# Pairing a minibinder with the Brr2 helicase C-terminal domain

The edge of a β-sheet offers backbone hydrogen bonds that look much alike from one residue to the next. A binder has to pair with them while also covering the hydrophobic side chains nearby and accommodating the charges around them. That was the problem posed by the helicase C-terminal domain of Brr2, a pre-mRNA-splicing factor from Schizosaccharomyces pombe.

Target sequence: SLKNFISQRKSTIVFTPDRKVAKQLAFDLVTFSMADEDEYLFSLMENEAFNKVEDAALQQSLKHGIAYISEITSSNDQNIVQYLYRHGLIKVLIASRDVIYSLKAKSNAVIVMGTQYYDGKEHRYIDYPISELLQMLGFTASIGSSELSQVILMTVTTKKEYYKKFLNEPLPMESHLQVWLHDAF

Starting 67-residue minibinder: MKKYVVFSGDSYDVALLYVKAIIKARGKDPEAFKKIVEELLEILSKNDPDAAEELRELFEEFIEENQ

Predicted complex (target, then binder):
């Protein structure tokens, strides 16, 4: 249990604006990983939970320790991904923004790929609500450890200084949310 | 303690290289890690040199923390 908790903190979590980017990134990483990781594959293939994954593409990605989940991922497969993550068998977890409230994970490296999503009904890009950004940032593991946590936030040029100010304020997360909700309205 | 880096630009190639670098740092392949970081920093230095410097420092801290 403690060993599994420590293993989860060494994983990287990547948040993407949509499921298409998440899947594309996962398979680019699979391609990158295939040259070096035969031993990882053998260890996972004997895992009973791994063998119950329903989505064949996801299962193929998991062979290399790379998971992706989105709003279309079945409950069965999301549960298996969470199980494998908790047991230290996932080195990169890629999640679309639509699952940030159902995801239970901690990591010492969190990457947020962009701060906007495309709204098909309004035919334009919309900034993430601040509450979603705060949720994504909350996946970092920093409690009770000398281990440093890294957060990489990728955004557009016009928002860079805004987010730098936002992240550099020393306020508690809850207080930050209240202030930003006020300012956003 | 949390370290934050904010940078601008089209993020897919940068994110891909960043994750590749973390994988190689954790797998303790220093030659592959150096090559990936150099490519990443070359891309960032053209568009966001301040972020490139911050990211370089994060990679140094990350390796030290995860060894």
């Amino acid at each position: 249990s403690l060993k599994n908790f420590i293993s989860q903190r060494k994983s990287t979590i990547v948040f993407t604006p949509d499921r298409k980017v998440a899947k594309q990134l996962a398979f680019d990483l699979v391609t990158f990983s295939m040259a070096d990781e035969d031993e990882y594959l053998f260890s996972l293939m004997e895992n009973e939970a791994f063998n119950k994954v329903e989505d064949a593409a996801l299962q193929q990605s998991l062979k290399h320790g790379i998971a992706y989940i989105s709003e279309i991922t079945s409950s069965n497969d999301q549960n298996i991904v969470q199980y494998l993550y908790r047991h230290g068998l996932i080195k990169v977890l890629i999640a679309s923004r639509d699952v940030i409230y159902s995801l239970k994970a901690k990591s010492n490296a969190v990457i947020v790929m962009g701060t906007q999503y495309y709204d098909g009904k309004e035919h334009r890009y919309i900034d993430y609500p601040i509450s979603e950004l705060l949720q994504m940032l909350g996946f970092t593991a920093s409690i009770g450890s000398s281990e440093l946590s890294q957060v990489i936030l990728m955004t557009v040029t016009t928002k860079k200084e805004y987010y730098k100010k936002f992240l550099n304020e020393p306020l508690p997360m809850e207080s930050h949310l209240q202030v930003w909700l006020h300012d956003a309205f | 303690m949390k370290k934050y880096v904010v940078f601008s630009g089209d993020s897919y190639d940068v994110a891909l290289l960043y994750v590749k670098a973390i994988i190689k740092a954790r797998g303790k392949d220093p030659e592959a890690f150096k090559k990936i970081v150099e490519e990443l920093l070359e891309i960032l230095s053209k568009n966001d040199p301040d972020a490139a410097e911050e990211l370089r420092e994060l990679f140094e801290e990350f390796i030290e923390e995860n060894q």

All structures and binding outcomes here came from computational prediction, not from measurement.

The binder's only strand initially paired with the target's Ser149 to Thr155. Its first helix lay across the target's Leu25, Leu29, Phe32 and Met113, and its third reached Leu148, Gln150 and Lys164. Each step mutated the working design, the best one so far, and was compared with it. Mutations always refer to the binder.

## Step 1: Strand and first helix

K3V/Y12I/K20L was predicted to bind more weakly, so the starting sequence remained the working design. The binder's Tyr12 had nestled among the target's Val21, Gln24, Leu25 and Met113, hydrogen bonding to Asp28 and nearby backbone. Isoleucine, shorter and lacking a hydroxyl, lost those bonds and the Val21 contact. The binder also moved and shed some strand pairing, which Leu20's new contact with the target's Leu29 apparently could not offset.

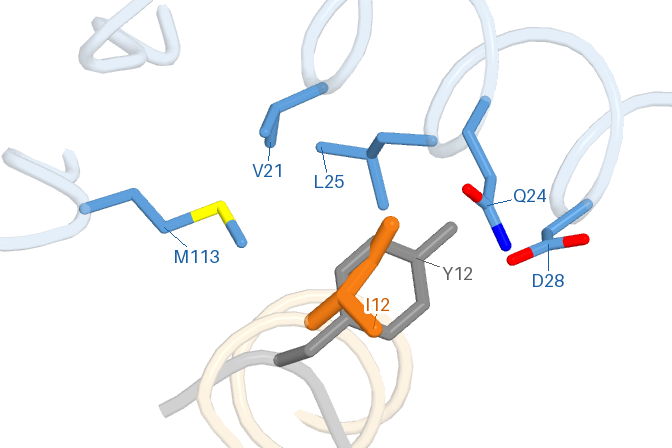
Y12I beside Val21, Gln24, Leu25, Asp28 and Met113, with the old side chain gray, the new one orange and target residues blue. Each close-up shows one of several predicted models, with close polar atoms joined by dashes; the text goes by what most predictions agree on, which may be fewer bonds.

## Step 2: Aromatic substitutions

M1L/Y18F/K20W/F62Y was expected to reduce affinity and was dropped. Without its hydroxyl, binder position 18 lost a hydrogen bond to the target's Gln150, and the ring moved from Ile111 toward Met154. Trp20 spread over the target's Leu29, Phe32, Ser33 and Asp36, while Leu1 and Tyr62 kept their predecessors' contacts. The missing hydroxyl was one plausible cost.

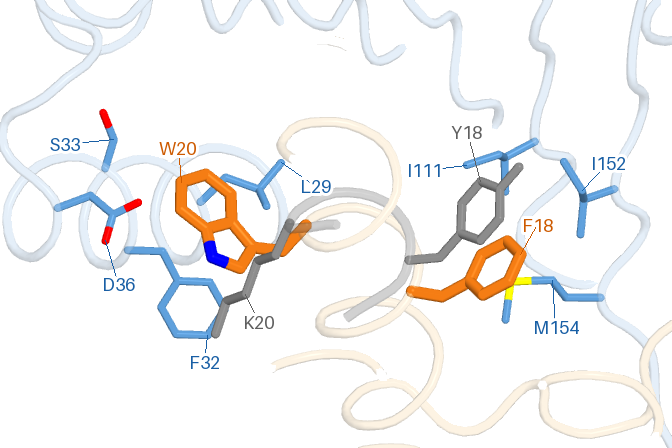
Y18F and K20W with target residues including Phe32, Ile111, Ile152 and Met154.

## Step 3: First and third helices

With V14A/I22G/I23M/E54I, predicted binding was weaker, and the working design stood. The binder's Ala14 hardly reached the target's Met154, and Ile54 gave up the salt bridge to Lys164. Met23 still met the target's Phe32 and Val92. Position 22 had little contact to lose, but a flexible glycine there may have loosened the helix.

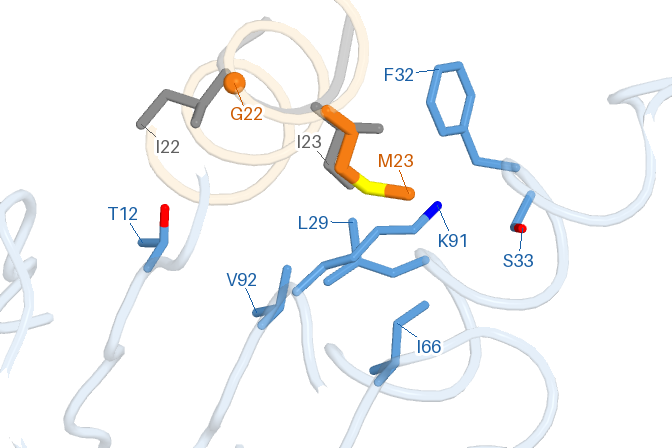
I23M and I22G near the target's Thr12, Phe32 and Val92.

## Step 4: Tyrosines for small side chains

S11Y/V19Y/L58T was expected to reduce affinity sharply and was discarded. Both tyrosines gained contacts: Tyr11 around the target's Met154, and Tyr19 with its Thr12, Val14 and Ile111. Thr58, however, lost leucine's hold on the target's Gln150. The added contacts did not explain the outcome, though a large ring may have crowded the space that valine had filled.

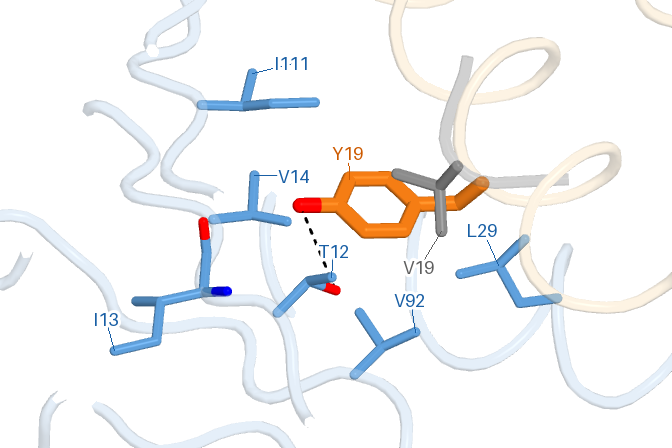
V19Y among the target's Thr12, Val14, Leu29, Val92 and Ile111.

## Step 5: The start of the chain

M1A/V5I/V6Y left predicted affinity essentially unchanged and was not kept. Ala1 and Ile5 preserved the backbone pairing, though Ile5 lost contact with the target's Ile152. Tyr6 occupied valine's place among the target's Leu153, Lys160, Tyr163 and Lys164 and extended to Leu167, suggesting room there for a ring.

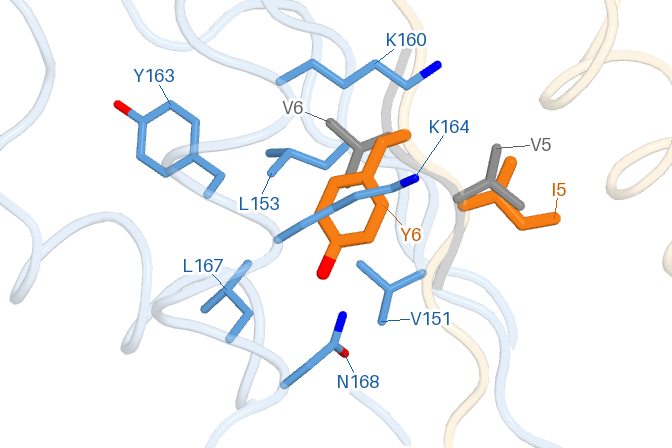
V6Y and V5I with target residues including Val151, Leu153, Tyr163 and Leu167.

## Step 6: Strand and two helices

Y4R/S8I/K20Q/A51G was predicted to bind more tightly and became the working design. The strand slid by one residue. The binder's Arg4, Val6 and Ile8 took over the backbone pairing from positions 3, 5 and 7, with Ile8 covering the target's Ile152 and Met154. Phe7 thereby moved into the pocket between the target's Leu153 and Tyr163, previously occupied by Val6.

Isoleucine favors strands and suits a hydrophobic surface better than serine, so it may have encouraged this register, although no variant isolated it. Gln20 stayed against the target's Phe32, and Gly51 only grazed Lys160.

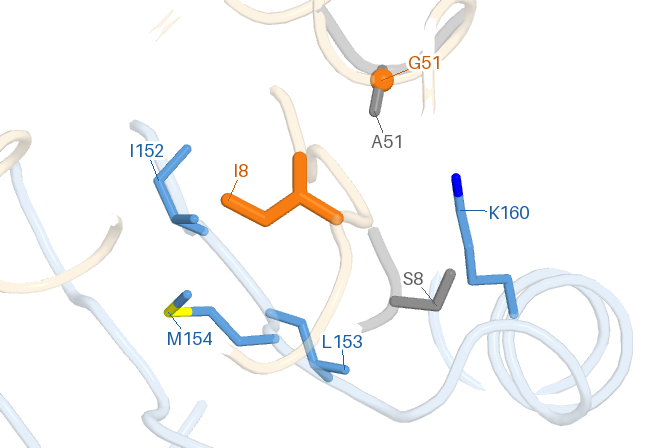
S8I and A51G near the target's Ile152, Leu153, Met154 and Lys160, with the old binder superimposed on the new pose.

## Step 7: Alanine, glycine and methionines

V5A/S11M/Q20G/I23M was predicted to bind far more weakly and was set aside. The strand slipped back to its original register, with Ala5 pairing to the target's Val151 and Leu153. Gly20 retained little contact with the target's Phe32, and Met23 left that ring for Leu29. Met11 gained contacts around the target's Met154, seemingly too little compensation.

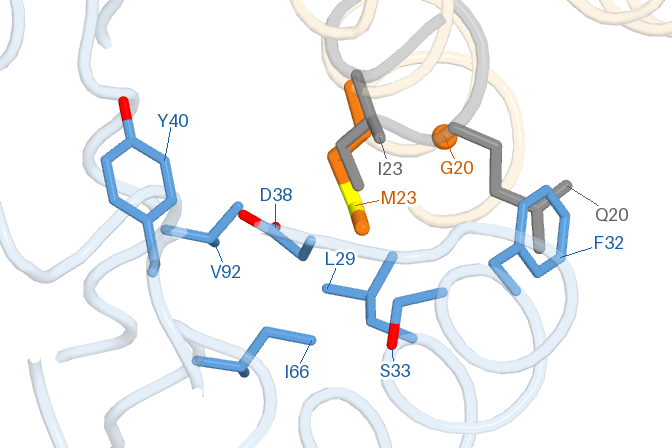
I23M and Q20G near the target's Leu29, Phe32 and Val92.

## Step 8: Position 7 and the first helix

F7I/L16K/I23L/G27K made no clear difference to expected affinity, so the step 6 design stayed. Ile7 filled most of phenylalanine's pocket but fell short of the target's Leu167. Lys16 kept contact with the target's Leu25 and Asp28 while losing Leu29, and Leu23 still covered Phe32 and Val92. Lys27 brushed the target's acidic Asp36 to Asp38, so small gains and losses may have canceled.

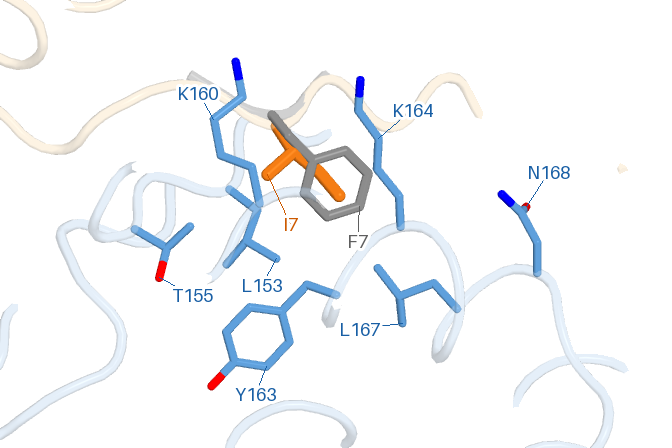
F7I among the target's Leu153, Lys160, Tyr163, Lys164 and Leu167.

## Step 9: Two basic residues and a glycine

Weaker binding was predicted for K2R/L16K/V37G, which was not retained. Arg2 reproduced lysine's contacts with the target's Leu148 and Ser149. Lys16 again lost the target's Leu29, and the binder's Tyr18 lost its bond to Gln150. Since L16K had been tolerated in step 8, the glycine was a reasonable suspect: position 37 made no lasting target contact but may have supported the second helix.

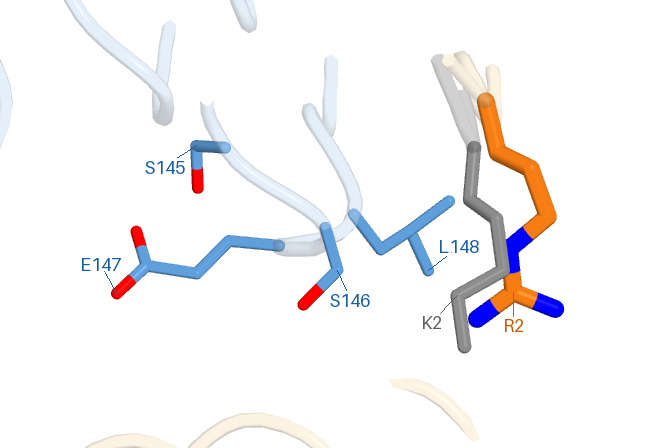
K2R beside the target's Ser145 to Leu148.

## Step 10: Positions 6, 8 and 12

V6F/I8E/Y12R was expected to reduce affinity greatly and was rejected. No reliable binding arrangement emerged, so the new contacts were unknown. The mutations put a bulky ring where Val6 had met the target's Ile152, an acid where Ile8 had covered Met154, and a positive charge in place of Tyr12. Any of these could have disrupted the fit.

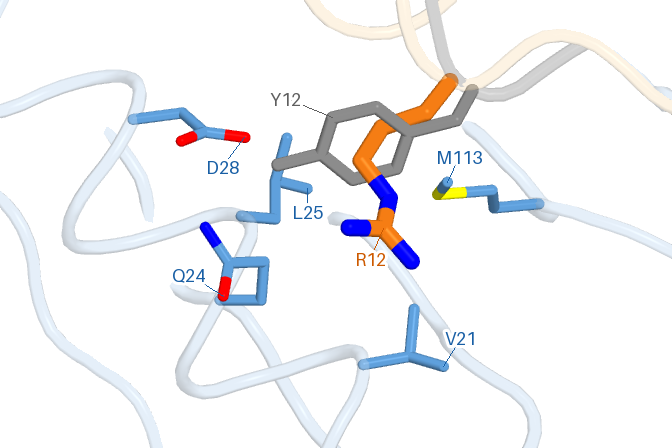
Y12R with the target's Val21, Gln24, Leu25, Asp28 and Met113.

## Step 11: Strand, first helix and third helix

Predicted binding was much weaker for F7M/Y12F/L58Q/E65D, and the working design held. Phe12 sat where tyrosine had, but without its hydrogen bonds, suggesting that the hydroxyl mattered. Met7 turned to the target's Ile152 and Met154, as in the original register. Gln58 hydrogen bonded to the target's Gln150, while the shorter Asp65 lost Leu148.

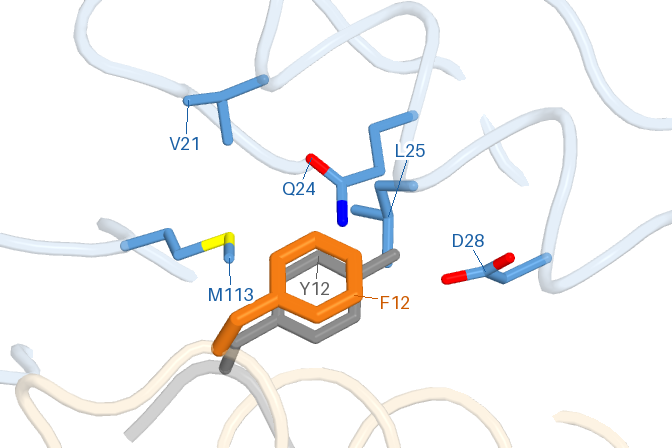
Y12F against the target's Val21, Gln24, Leu25, Asp28 and Met113.

## Step 12: Adjacent phenylalanines

R4F/V5F/D10Q/Y18E was also predicted to bind far more weakly and was dropped. The binder took a different pose, with Phe4 against the target's Leu137, Val151 and Leu167, and Phe5 taking over Val6's backbone pairing. Gln10 traded the target's Thr155 for Val156 and Thr157. Glu18 lost tyrosine's contacts with the target's Ile111, Ile152 and Gln150, and its charge probably suited that largely hydrophobic patch poorly.

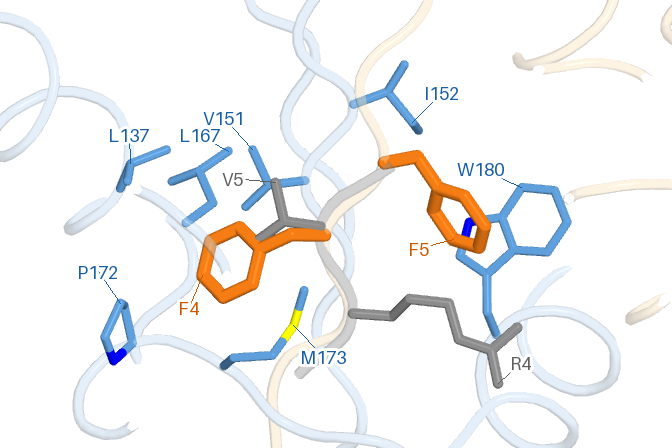
R4F and V5F with target residues including Leu137, Val151, Ile152 and Leu167.

## Step 13: Polar residues in the strand

A large drop in affinity was expected for V6T/I8E/F62Y, which was discarded. Thr6 and Glu8 both left the target's Ile152, and the strand moved so that Thr6 paired with Leu153 and Thr155. Tyr62, like phenylalanine, only skimmed the target's Gln150. Together with step 10, this suggested that the Ile152 and Met154 surface needed nonpolar partners.

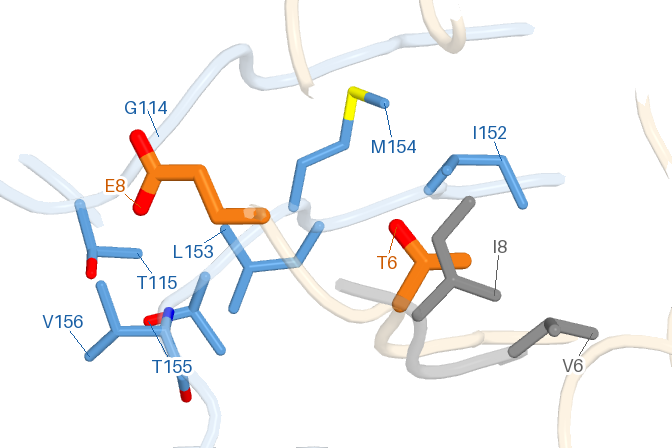
I8E and V6T along the target's Ile152 to Val156, with the old binder overlaid on the new pose.

## Step 14: Terminus and loops

M1S/D10E/K28G was expected to enhance affinity and became the working design. Ser1 formed a backbone hydrogen bond with the target's Ser145. Glu10 kept aspartate's backbone bond to the target's Thr155 and, being one carbon longer, also reached Gly114 and Met154. The strand thus appeared better secured at both ends. Gly28 had no persistent target contact, and the three contributions could not be separated.

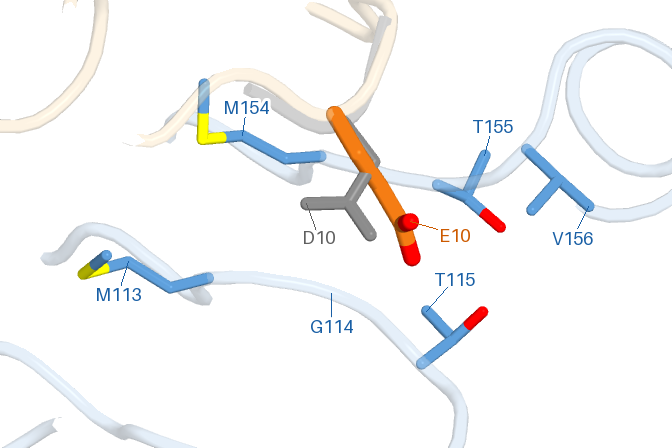
D10E beside the target's Gly114, Met154 and Thr155.

## Step 15: Along the first helix

Y12D/Q20F/I23W was predicted to bind much more weakly and was not kept. Asp12 lost nearly all of tyrosine's contacts and brought a negative charge toward the target's Asp28. Phe20 remained on the target's Phe32, but Trp23 abandoned Phe32 and Val92 for Ser33, Ile66 and Lys91, perhaps because it was too large. The binder moved as well.

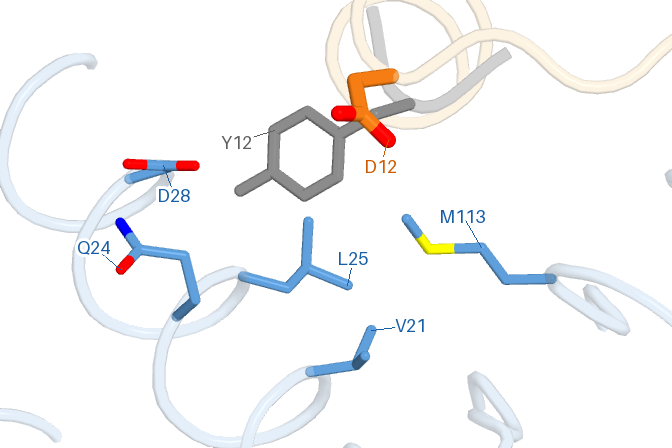
Y12D with the target's Val21, Gln24, Leu25, Asp28 and Met113.

## Step 16: Two branched residues and a charge reversal

For V5I/I23L/K24E, the prediction was reduced affinity, leaving the step 14 design in place. Glu24 still touched the target's Phe32 but lost lysine's salt bridge to Asp36. Ile5 stayed on the target's Val151, while Leu23 moved off Phe32. Because V5I and I23L had each appeared in neutral steps, the charge reversal seemed the likeliest cause.

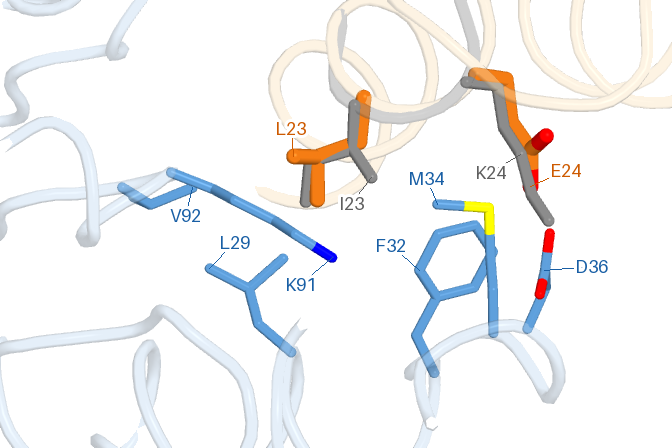
I23L and K24E near the target's Phe32, Asp36, Lys91 and Val92.

## Step 17: Position 7 and the third helix

F7Y/L55A/L58A was predicted to bind about as tightly as the working design and was not adopted. Tyr7 stayed against the target's Leu153, Tyr163 and Lys164 but lost Lys160 and Leu167. Ala55 gave up only a marginal contact, and Ala58 bonded to the target's Gln150 through its backbone. Neither leucine appeared essential here.

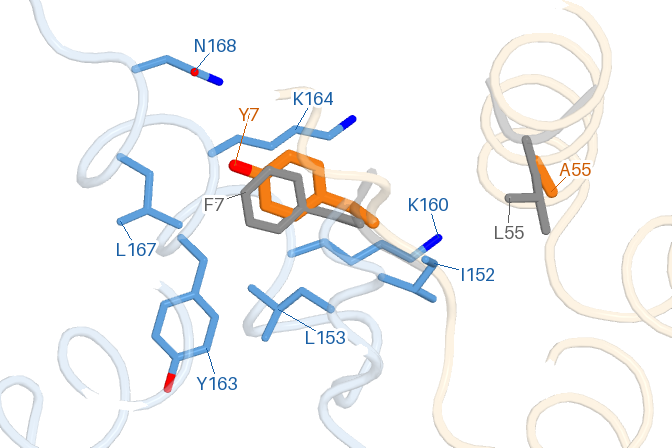
F7Y and L55A with target residues including Ile152, Leu153, Tyr163 and Lys164.

## Step 18: Strand, loop and third helix

R4Y/F7E/E10V/E65D was expected to reduce affinity markedly and was rejected. Glu7 left the hydrophobic pocket, touching only the target's Thr157 and Lys160. Val10 lost the backbone bond to the target's Thr155, Tyr4 lost the one to Ser149, and Asp65 scarcely reached Leu148. The binder was displaced, probably because several supports weakened at once.

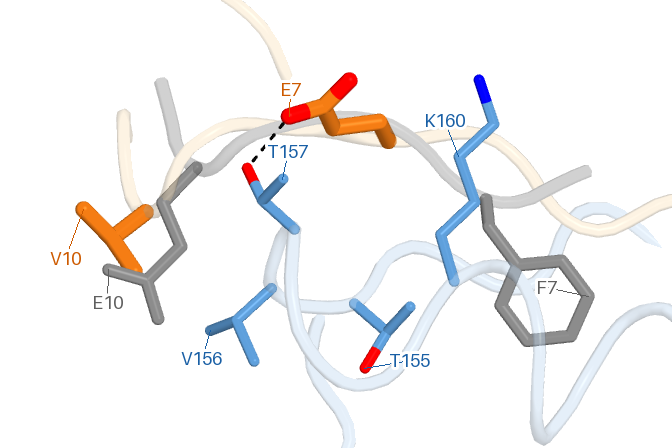
F7E and E10V near the target's Thr155, Val156, Thr157 and Lys160, with the old binder placed over the new pose.

## What the target wants from a binder

The best design came from step 14 and carried M1S/Y4R/S8I/D10E/K20Q/K28G/A51G. It was predicted to bind far more tightly than the start, with a confidently modelled interface.

Final sequence: SKKRVVFIGESYDVALLYVQAIIKARGGDPEAFKKIVEELLEILSKNDPDGAEELRELFEEFIEENQ

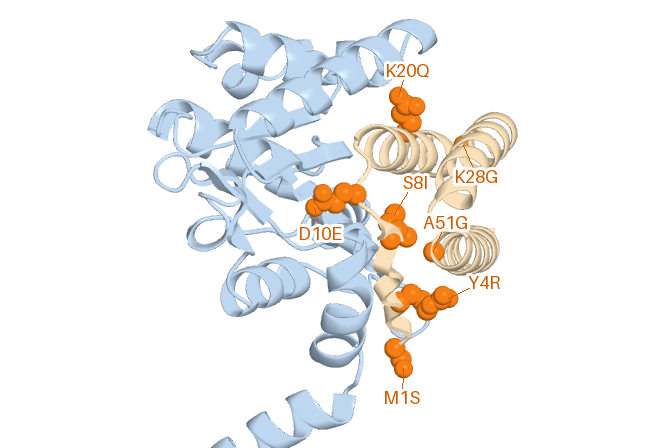
The final complex, with the target pale blue, the binder pale orange and side chains that differ from the start as orange spheres.

The predictions favored a binder strand paired with the target's Ser149 to Thr155 through positions 2, 4, 6, 8 and 10. Branched hydrophobic residues at 6 and 8 covered the target's Ile152 and Met154, with glutamate at 10 alongside. Position 7 filled the pocket by the target's Leu153 and Tyr163, where phenylalanine, tyrosine and isoleucine all appeared acceptable.

On the binder's first helix, they favored tyrosines at 12 and 18, combining ring contacts with hydrogen bonds to the target's Asp28 and Gln150. Modest hydrophobic side chains suited positions 14, 19 and 23, and Lys24 complemented the target's Asp36. On the third helix, Glu54 met the target's Lys164 and Glu65 reached Leu148.

Designs fared worse with acids at binder positions 7, 8, 18 or 24, large rings at 19 or 23, or any tested replacement of Tyr12. Mutations always came in groups, so these preferences remain inferences, but the predictions favored preserving strand register and well-matched chemistry over simply adding bulk.